Interviewer: The target is 7,8-dihydroneopterin aldolase from Bacteria candidate phyla.

Target sequence: MGHVPARPKTALPASGRLPQEPGREAVTADRLRLDDVRFYGHHGVSTAEQTVGVWFSVDVELTVDLTSAAVSDDLACAVDYGQVARRIVEIGTQGRVNLIERLAGQIAQALLREFPAEEVRIRVRKLTPPLQGLVGTPSVELTRRR

Starting minibinder: SEDLEEIEELYDDGMEFLDEIEEEIDEVEEDEGKVDPERQKRRVIRKFKRLQRGQLYVTDRLRRFGRGGYRHRRRFRLRSTRLLYRLDELLE

Folding the sequences together gives this model.
């Protein structure tokens, strides 16, 4: 028949009232957003993209508690969005990857590592791709958590 | 300068540059024989680098002018991406 788990019996709650679940600490809904951070890179599988280059746009949303910064008006209590933007551009202009999925993943992981965000949501758009007959922009969106 | 005349000139200059690029691609694709195709290909690549670097300046300026700017922006981008695709085939 299998194992018999050893479980001590517990008394029923005295008033029919169940114990309160441990309060779920408020996970912050606060976010820091940067939209349309642009850089020029040579990412892609086509020879034209690798040789000539293309423009990229990155939108990011960092889930991070902004309460202290909102109360104190002190940059030391905030995520410095200038540094976030600089980091995105640095990663986007160094080296070369084949897929915008890979680029988005690299940026998201770096931001999680280097800033106090619980979650990063990123969208990477390729603004000037070699797509025949199409003005659209291929894009990916990824979410990464600590 | 939000002058509509200046925006039309920007669009016309951009389209003329695309005409130059297309003409040079046509010449390479026609395979004229004794011409140095590698030198001509490098020249085309150089023009595309210039195009790609400046493309957002053109399209961002055109976006400011609503519906008329939207049509110019769409035409410019469509043609630019088509020519870049042709470049990719040329480089194969």
């Amino acid at each position: 028949m299998g194992h018999v788990p050893a479980r001590p019996k517990t008394a029923l709650p005295a008033s029919g009232r169940l114990p309160q679940e441990p309060g779920r600490e408020a996970v912050t809904a606060d976010r820091l957003r940067l939209d349309d951070v642009r850089f020029y890179g040579h990412h892609g599988v086509s020879t034209a993209e690798q040789t000539v280059g293309v423009w990229f746009s990155v939108d990011v949303e960092l889930t991070v508690d902004l309460t202290s910064a909102a109360v104190s008006d002190d940059l030391a209590c905030a995520v410095d969005y200038g540094q976030v933007a600089r980091r995105i551009v640095e990663i986007g202009t160094q080296g070369r990857v084949n897929l915008i999925e890979r680029l988005a993943g690299q940026i998201a992981q770096a931001l999680l590592r280097e800033f106090p965000a619980e979650e990063v949501r990123i969208r990477v758009r390729k603004l000037t791709p070699p797509l025949q007959g199409l003005v659209g922009t291929p894009s990916v969106e990824l979410t990464r958590r600590r | 300068s939000e002058d509509l005349e200046e925006i039309e000139e920007l669009y016309d200059d951009g389209m003329e540059f695309l005409d130059e690029i297309e003409e040079e691609i046509d010449e390479v694709e026609e395979d004229e024989g004794k011409v140095d195709p590698e030198r001509q290909k490098r020249r085309v690549i150089r023009k595309f680098k210039r195009l790609q670097r400046g493309q957002l300046y053109v399209t961002d300026r055109l976006r400011r002018f609503g519906r008329g700017g939207y049509r110019h922006r769409r035409r410019f981008r469509l043609r630019s991406t088509r020519l870049l695709y042709r470049l990719d085939e040329l480089l194969e």

Designer: All structures and outcomes here are computed by a structural model, so they are plausible but unconfirmed by measurement.

Interviewer: What does the binder mutation R77T do?

Designer: Computed binding goes down. Arg77, on the binder's third helix, hydrogen-bonds to the target backbone at Leu127 and Val135. Threonine, probably too short to reach, makes no lasting contact, and binder Arg74 also leaves Val135. The starting sequence remains the working design.

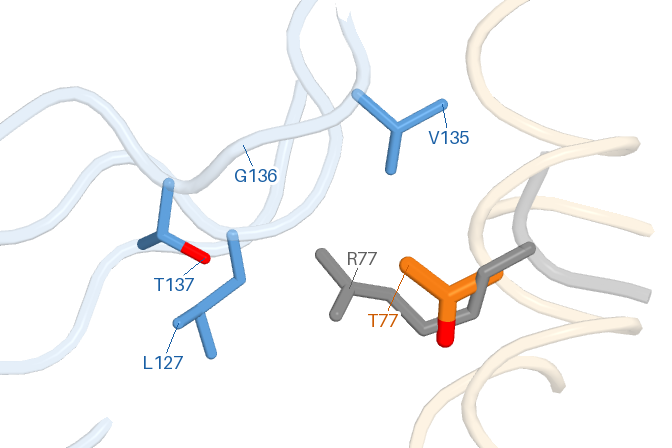
R77T, with the old side chain gray, the new one orange, and target Leu127, Val135, Gly136 and Thr137 blue. Here and below, any dashes link polar atoms that lie close in one sampled model; only those that persist from model to model count as bonds in the text.

Interviewer: And K49L/R77M?

Designer: The predicted effect is negative, so neither is kept. On the binder's second helix, Leu49 rests against target Val52 as lysine does. Binder Met77 touches target Val135 but cannot supply arginine's hydrogen bonds, a likely cost, though the two mutations aren't separated.

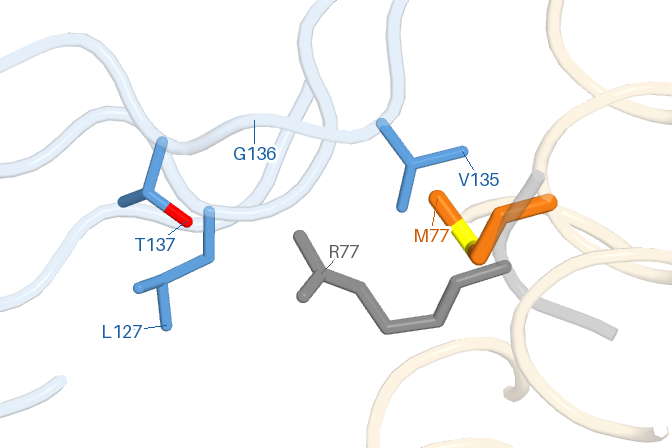
R77M beside target Leu127, Val135, Gly136 and Thr137.

Interviewer: How does D60S/T81M fare?

Designer: Computed binding goes up, and both enter the working design. Binder Thr81 only grazes a target loop, whereas Met81 lies against its Thr128, Pro129 and Leu131, with a hydrogen bond between its own backbone and Leu131's. Binder Ser60 gives up aspartate's salt bridge to target Arg38. Plausibly the longer, nonpolar methionine outweighs that loss.

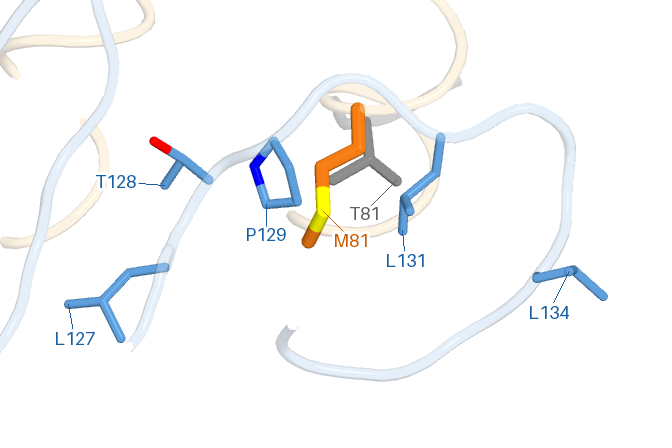
T81M with target Thr128, Pro129, Leu131 and Leu134.

Interviewer: What about Y85F/D88Y?

Designer: The predicted effect is strongly negative, and the pair is dropped. Without its hydroxyl, binder residue 85 loses a hydrogen bond to target Gln132. Binder Asp88 hydrogen-bonds to the backbone of target Thr47 and Ala48, both helical; tyrosine trades those bonds for contact with target Ala48 and Pro130. Either loss could matter.

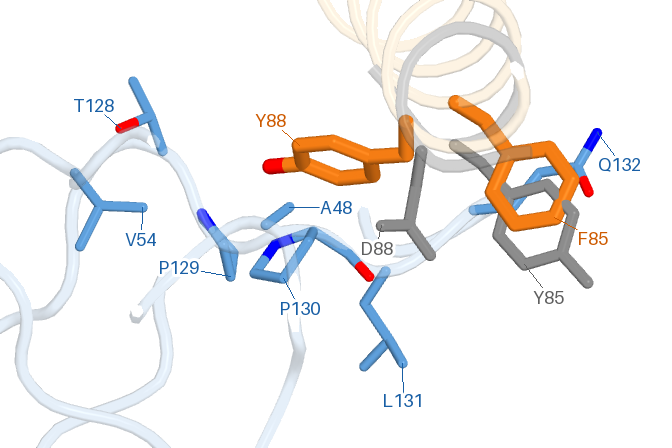
Y85F/D88Y near target Ala48, Pro130 and Gln132, with the old binder overlaid on the new pose.

Interviewer: What happens with K49R/Y85E?

Designer: Computed binding goes down sharply, so the working design stands. In it, binder Lys49 touches target Val52, and binder Tyr85 lies along target Pro130, Leu131 and Gln132. The variant cannot be placed reliably, so blaming the lost aromatic ring is only a guess.

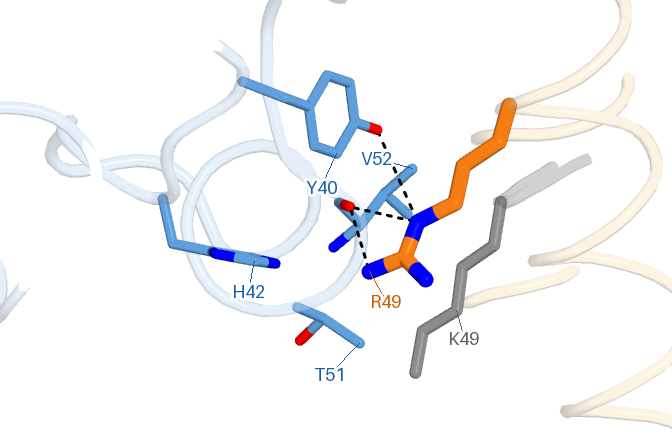
K49R with target Tyr40, His42, Thr51 and Val52.

Interviewer: And F48Q/D88S?

Designer: It has a large negative predicted effect and is set aside. The binder loses both the Phe48 ring that meets target Val52 and the Asp88 carboxylate that bonds to the target backbone. Where the replacements would sit is uncertain.

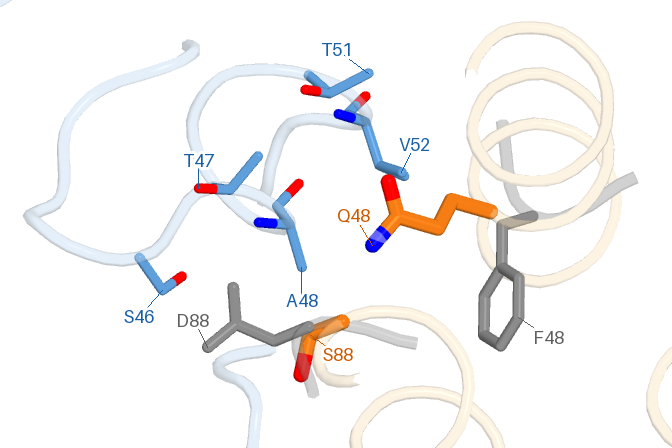
F48Q/D88S overlaid on the earlier pose, near target Ser46, Thr47, Ala48 and Val52.

Interviewer: What comes of L56V/R77W?

Designer: Computed binding goes far down, and neither carries forward. Binder Leu56 nestles against target Arg38, Trp55 and Leu127, while binder Arg77 bonds to Leu127's backbone. Valine may be too short and tryptophan too bulky, but there is no dependable arrangement to check this against.

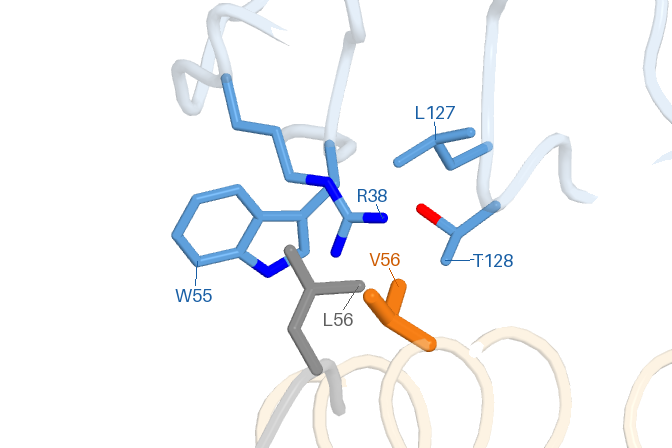
L56V among target Arg38, Trp55, Leu127 and Thr128.

Interviewer: How about F48Y/R53E?

Designer: The predicted effect is again heavily negative, leaving the working design unchanged. Binder Phe48 and Arg53 lean on target Val52 and Tyr40, respectively. The mutations add a hydroxyl at a nonpolar contact and reverse a charge. Either might hurt, but the variant's placement is too uncertain to tell.

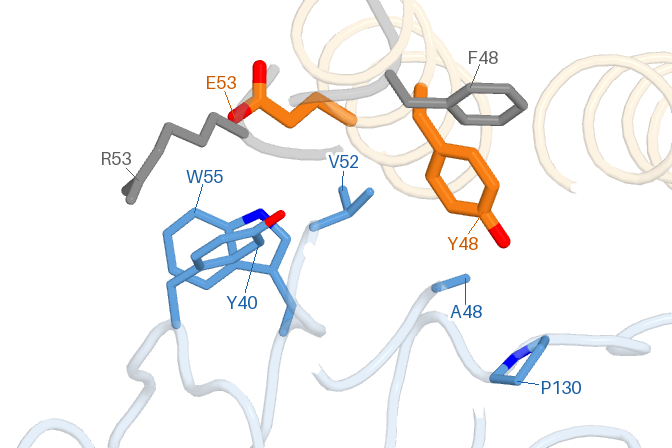
F48Y/R53E with target Tyr40, Ala48, Val52, Trp55 and Pro130.

Interviewer: What does S60D/R73Y give?

Designer: A positive predicted effect, making this the working design. Binder Asp60 regains the salt bridge to target Arg38 that serine lacks, while binder position 73 has no lasting target contact before or after. Binder Arg77 adds hydrogen bonds to target Gly136 and Thr137, and binder Leu87 reaches target Ala48. The restored charge pair is a reasonable explanation, but it isn't isolated.

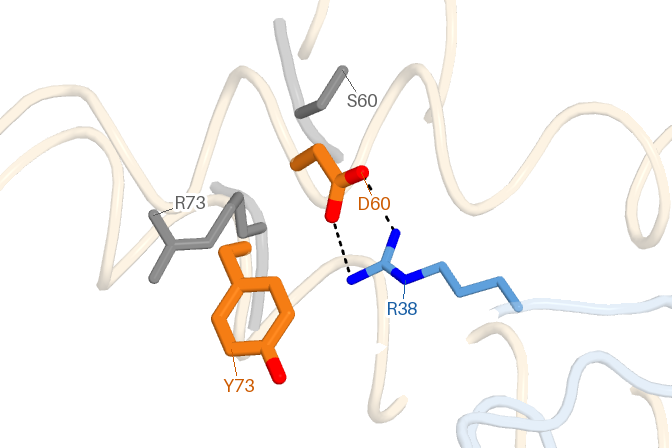
S60D/R73Y shown with target Arg38.

Interviewer: And L56E/R77M?

Designer: Computed binding goes down steeply, and both are discarded. Binder position 56 acquires a charge where leucine meets target Trp55 and Leu127, and methionine cannot reproduce binder Arg77's bonds to target Leu127, Gly136 and Thr137. With no trustworthy pose, both explanations remain inferences.

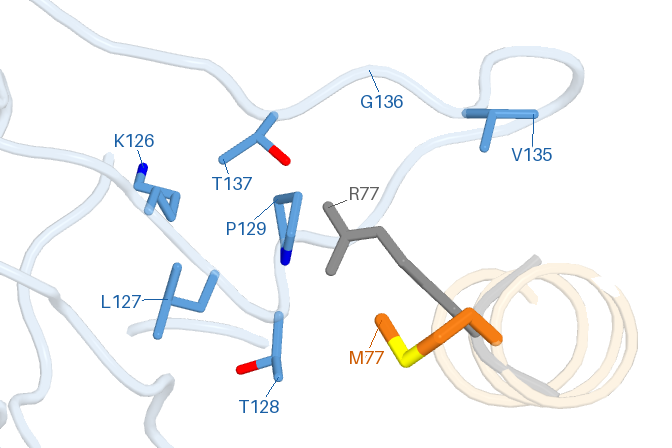
R77M overlaid on the earlier pose, beside target Leu127, Val135, Gly136 and Thr137.

Interviewer: What does L56Y do alone?

Designer: Its predicted effect is strongly negative, so leucine stays. Binder Tyr56 keeps leucine's target neighbours, Arg38, Trp55 and Leu127, and even hydrogen-bonds to Arg38. Nearby, however, binder Gln52's backbone loses its bond to target Trp55. The larger ring may disturb the fit by more than an extra hydrogen bond repays.

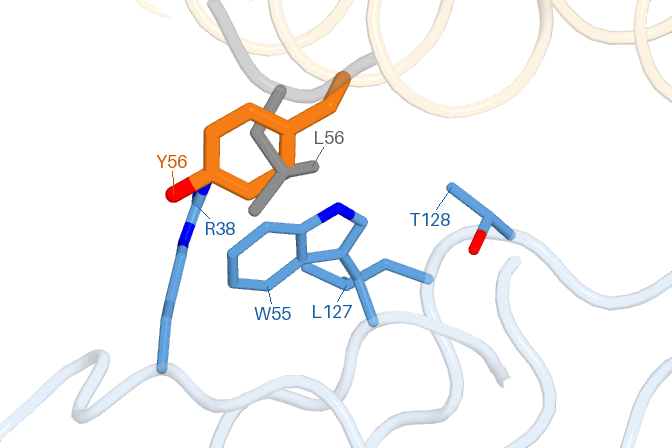
L56Y among target Arg38, Trp55, Leu127 and Thr128.

Interviewer: How does L56F/D88R turn out?

Designer: Computed binding goes down a long way, and the pair is not kept. Binder Phe56 lacks leucine's contact with target Trp55. Binder Arg88 exchanges aspartate's bonds to target Thr47 and Ala48 for one to the backbone of target Pro130. Given the tyrosine result, a ring at 56 is suspect, though arginine may contribute.

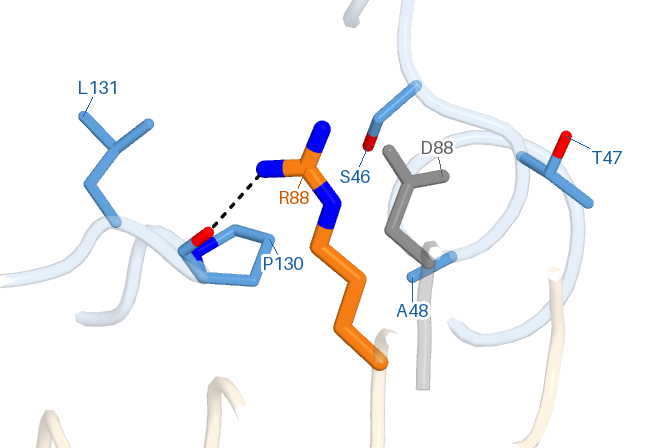
D88R near target Ser46, Thr47, Ala48 and Pro130.

Interviewer: And the trial with L84Y/D88L?

Designer: The predicted effect is large and negative; the working design holds. Binder Leu84 sits against target Ala48 and Pro130, whereas tyrosine leaves Ala48 and bonds to target Thr128's backbone. Binder Leu88 still touches Ala48, but its hydrocarbon side chain cannot make aspartate's hydrogen bonds. The cost could come from either position.

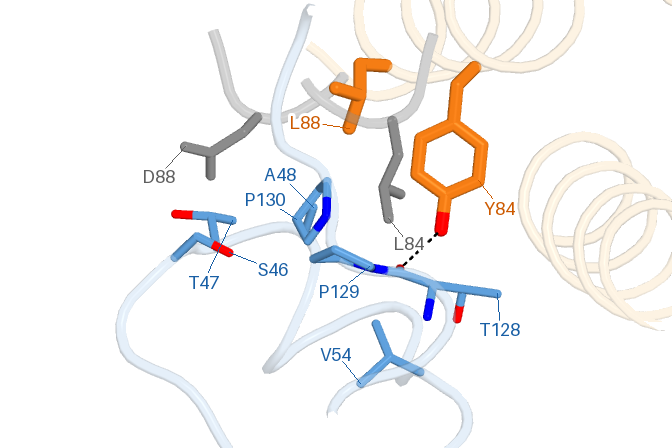
L84Y/D88L with target Thr47, Ala48, Thr128 and Pro130.

Interviewer: What about L87V?

Designer: Computed binding is essentially unchanged, and leucine is retained. Binder Leu87 contacts target Ala48, while the shorter valine only skims target Ala48 and Val52. That contact appears to contribute little.

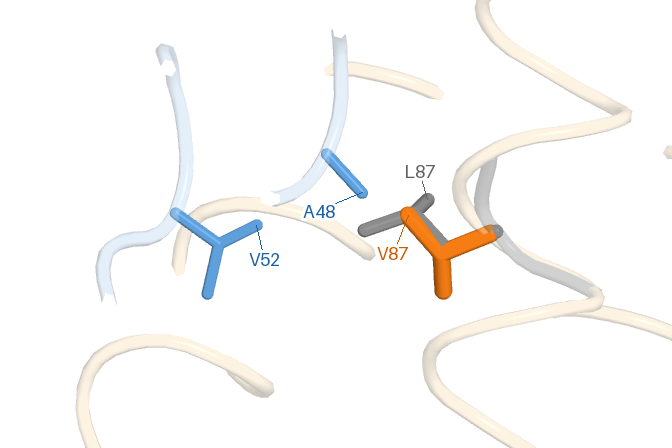
L87V beside target Ala48 and Val52.

Interviewer: What follows from Q52N/L56Y?

Designer: Computed binding goes down greatly, so both are left out. Binder Gln52 hydrogen-bonds to target Gly53 and Thr128, linking two loops. Asparagine, one carbon shorter, keeps Gly53 but loses Thr128. Binder Tyr56 bonds to target Arg38 and loses target Leu127. Since L56Y is very costly alone, asparagine's share is unclear.

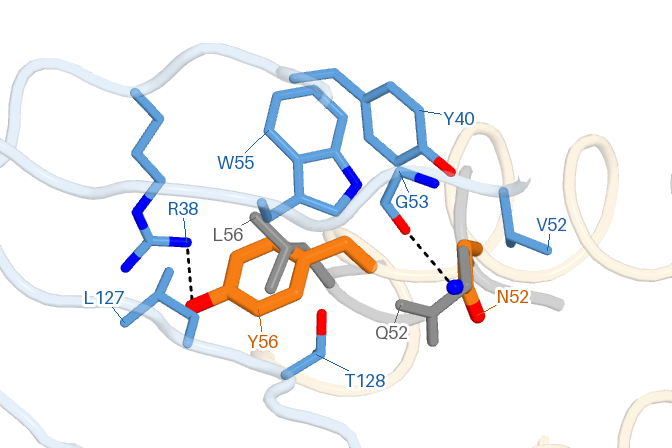
Q52N/L56Y with target Arg38, Tyr40, Gly53, Trp55 and Thr128.

Interviewer: And L84F/Y85E?

Designer: Its predicted effect is strongly negative, and it is passed over. Binder Phe84 keeps leucine's contacts and adds target Val52. Binder Glu85 hardly reaches target Gln132, where tyrosine covers target Pro130 through Gln132. Both trials containing Y85E fare badly, suggesting the ring matters, although neither tests it alone.

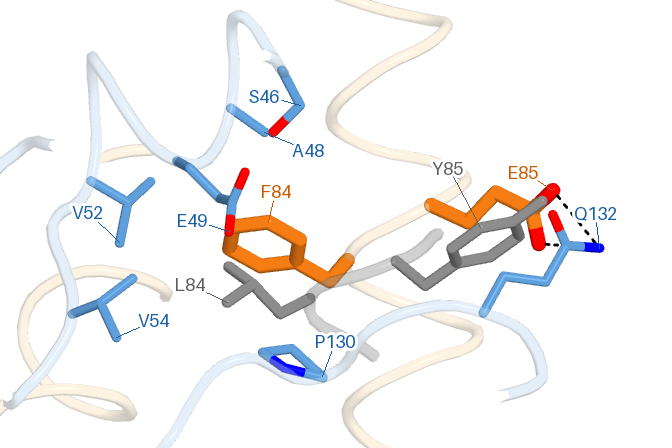
L84F/Y85E near target Ala48, Val52, Pro130 and Gln132.

Interviewer: How does R77M/D88Y do?

Designer: Computed binding goes down sharply, and the working design stays. Binder Met77 touches target Val135, and binder Tyr88 touches target Thr47 and Ala48, but the hydrogen bonds at both positions vanish and the binder shifts. Those bonds may help hold its third helix in place.

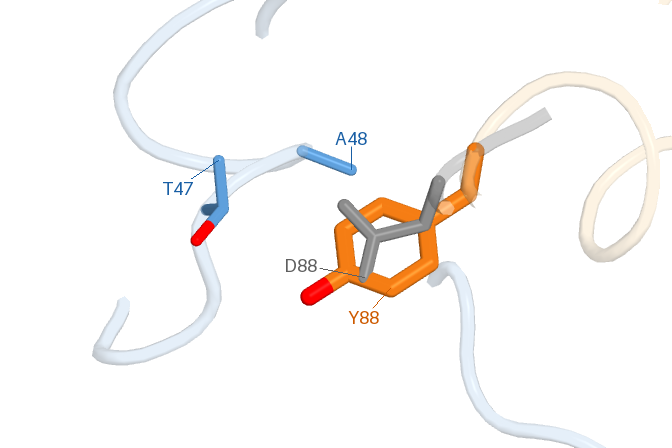
D88Y beside target Thr47 and Ala48, with the old binder overlaid on the new pose.

Interviewer: What does D88K do?

Designer: Computed binding goes up, and lysine joins the working design. Binder Lys88 gives up aspartate's bonds to the backbone of target Thr47 and Ala48, lying instead against Ala48 and target Pro130. Binder Phe48 gains target Ala48 and Val54, and binder Ile45 moves from target Thr51 to Val52. Lysine's flexible chain may allow snugger nonpolar packing. Similar shifts accompany L56Y and L56F/D88R, though, so contacts explain the gain only partly.

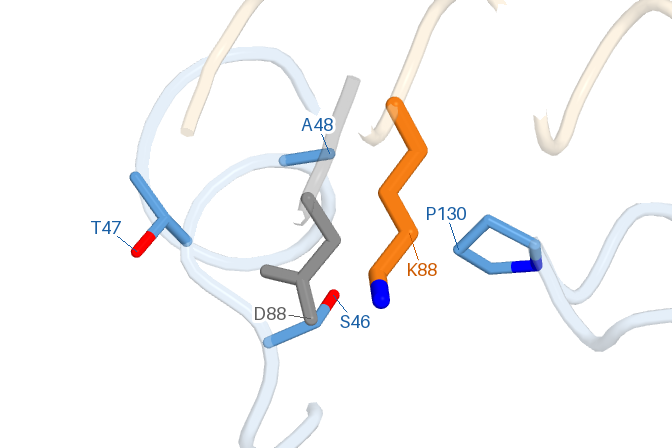
D88K with target Ser46, Thr47, Ala48 and Pro130.

Interviewer: Which design ranks highest overall?

Designer: The one carrying R73Y/T81M/D88K, with computed binding far above the start and a confidently predicted interface.

Its sequence: SEDLEEIEELYDDGMEFLDEIEEEIDEVEEDEGKVDPERQKRRVIRKFKRLQRGQLYVTDRLRRFGRGGYRHYRRFRLRSMRLLYRLKELLE

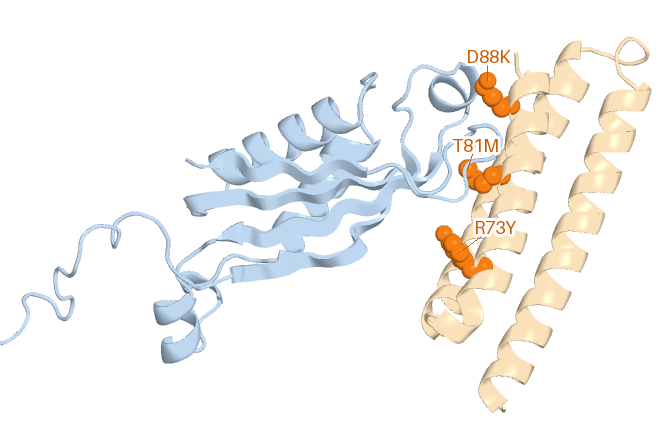
The whole final complex, with the target pale blue, the binder pale orange and the R73Y/T81M/D88K side chains as orange spheres.

Interviewer: So what does this target want from a binder?

Designer: The predictions favor two helices covering the target's surface around Ala48, Val52 and Trp55, together with its loop from Leu127 to Thr137.

On the binder's second helix, they favor nonpolar Phe48 against target Val52, Val54 and Pro130, and Gln52, long enough to hydrogen-bond to both target Gly53 and Thr128. Binder position 56 suits a medium aliphatic residue, leucine, beside target Trp55 and Leu127. Binder Asp60 offers a charge partner for target Arg38, though an improvement is possible without it.

On the third helix, they favor Arg77 donating hydrogen bonds to the target loop's backbone, with Met81, Leu84 and the Tyr85 ring lying along that loop. At binder position 88, lysine against target Ala48 and Pro130 ranks above aspartate, despite giving up hydrogen bonds.

The clearest things to avoid in the binder are tyrosine at 56 and threonine at 77, each of which lowers predicted binding alone. Other replacements tried at those positions, glutamate at 85, rings at 84 and more polar residues at 48 also look unfavorable, but that evidence comes only from paired mutations.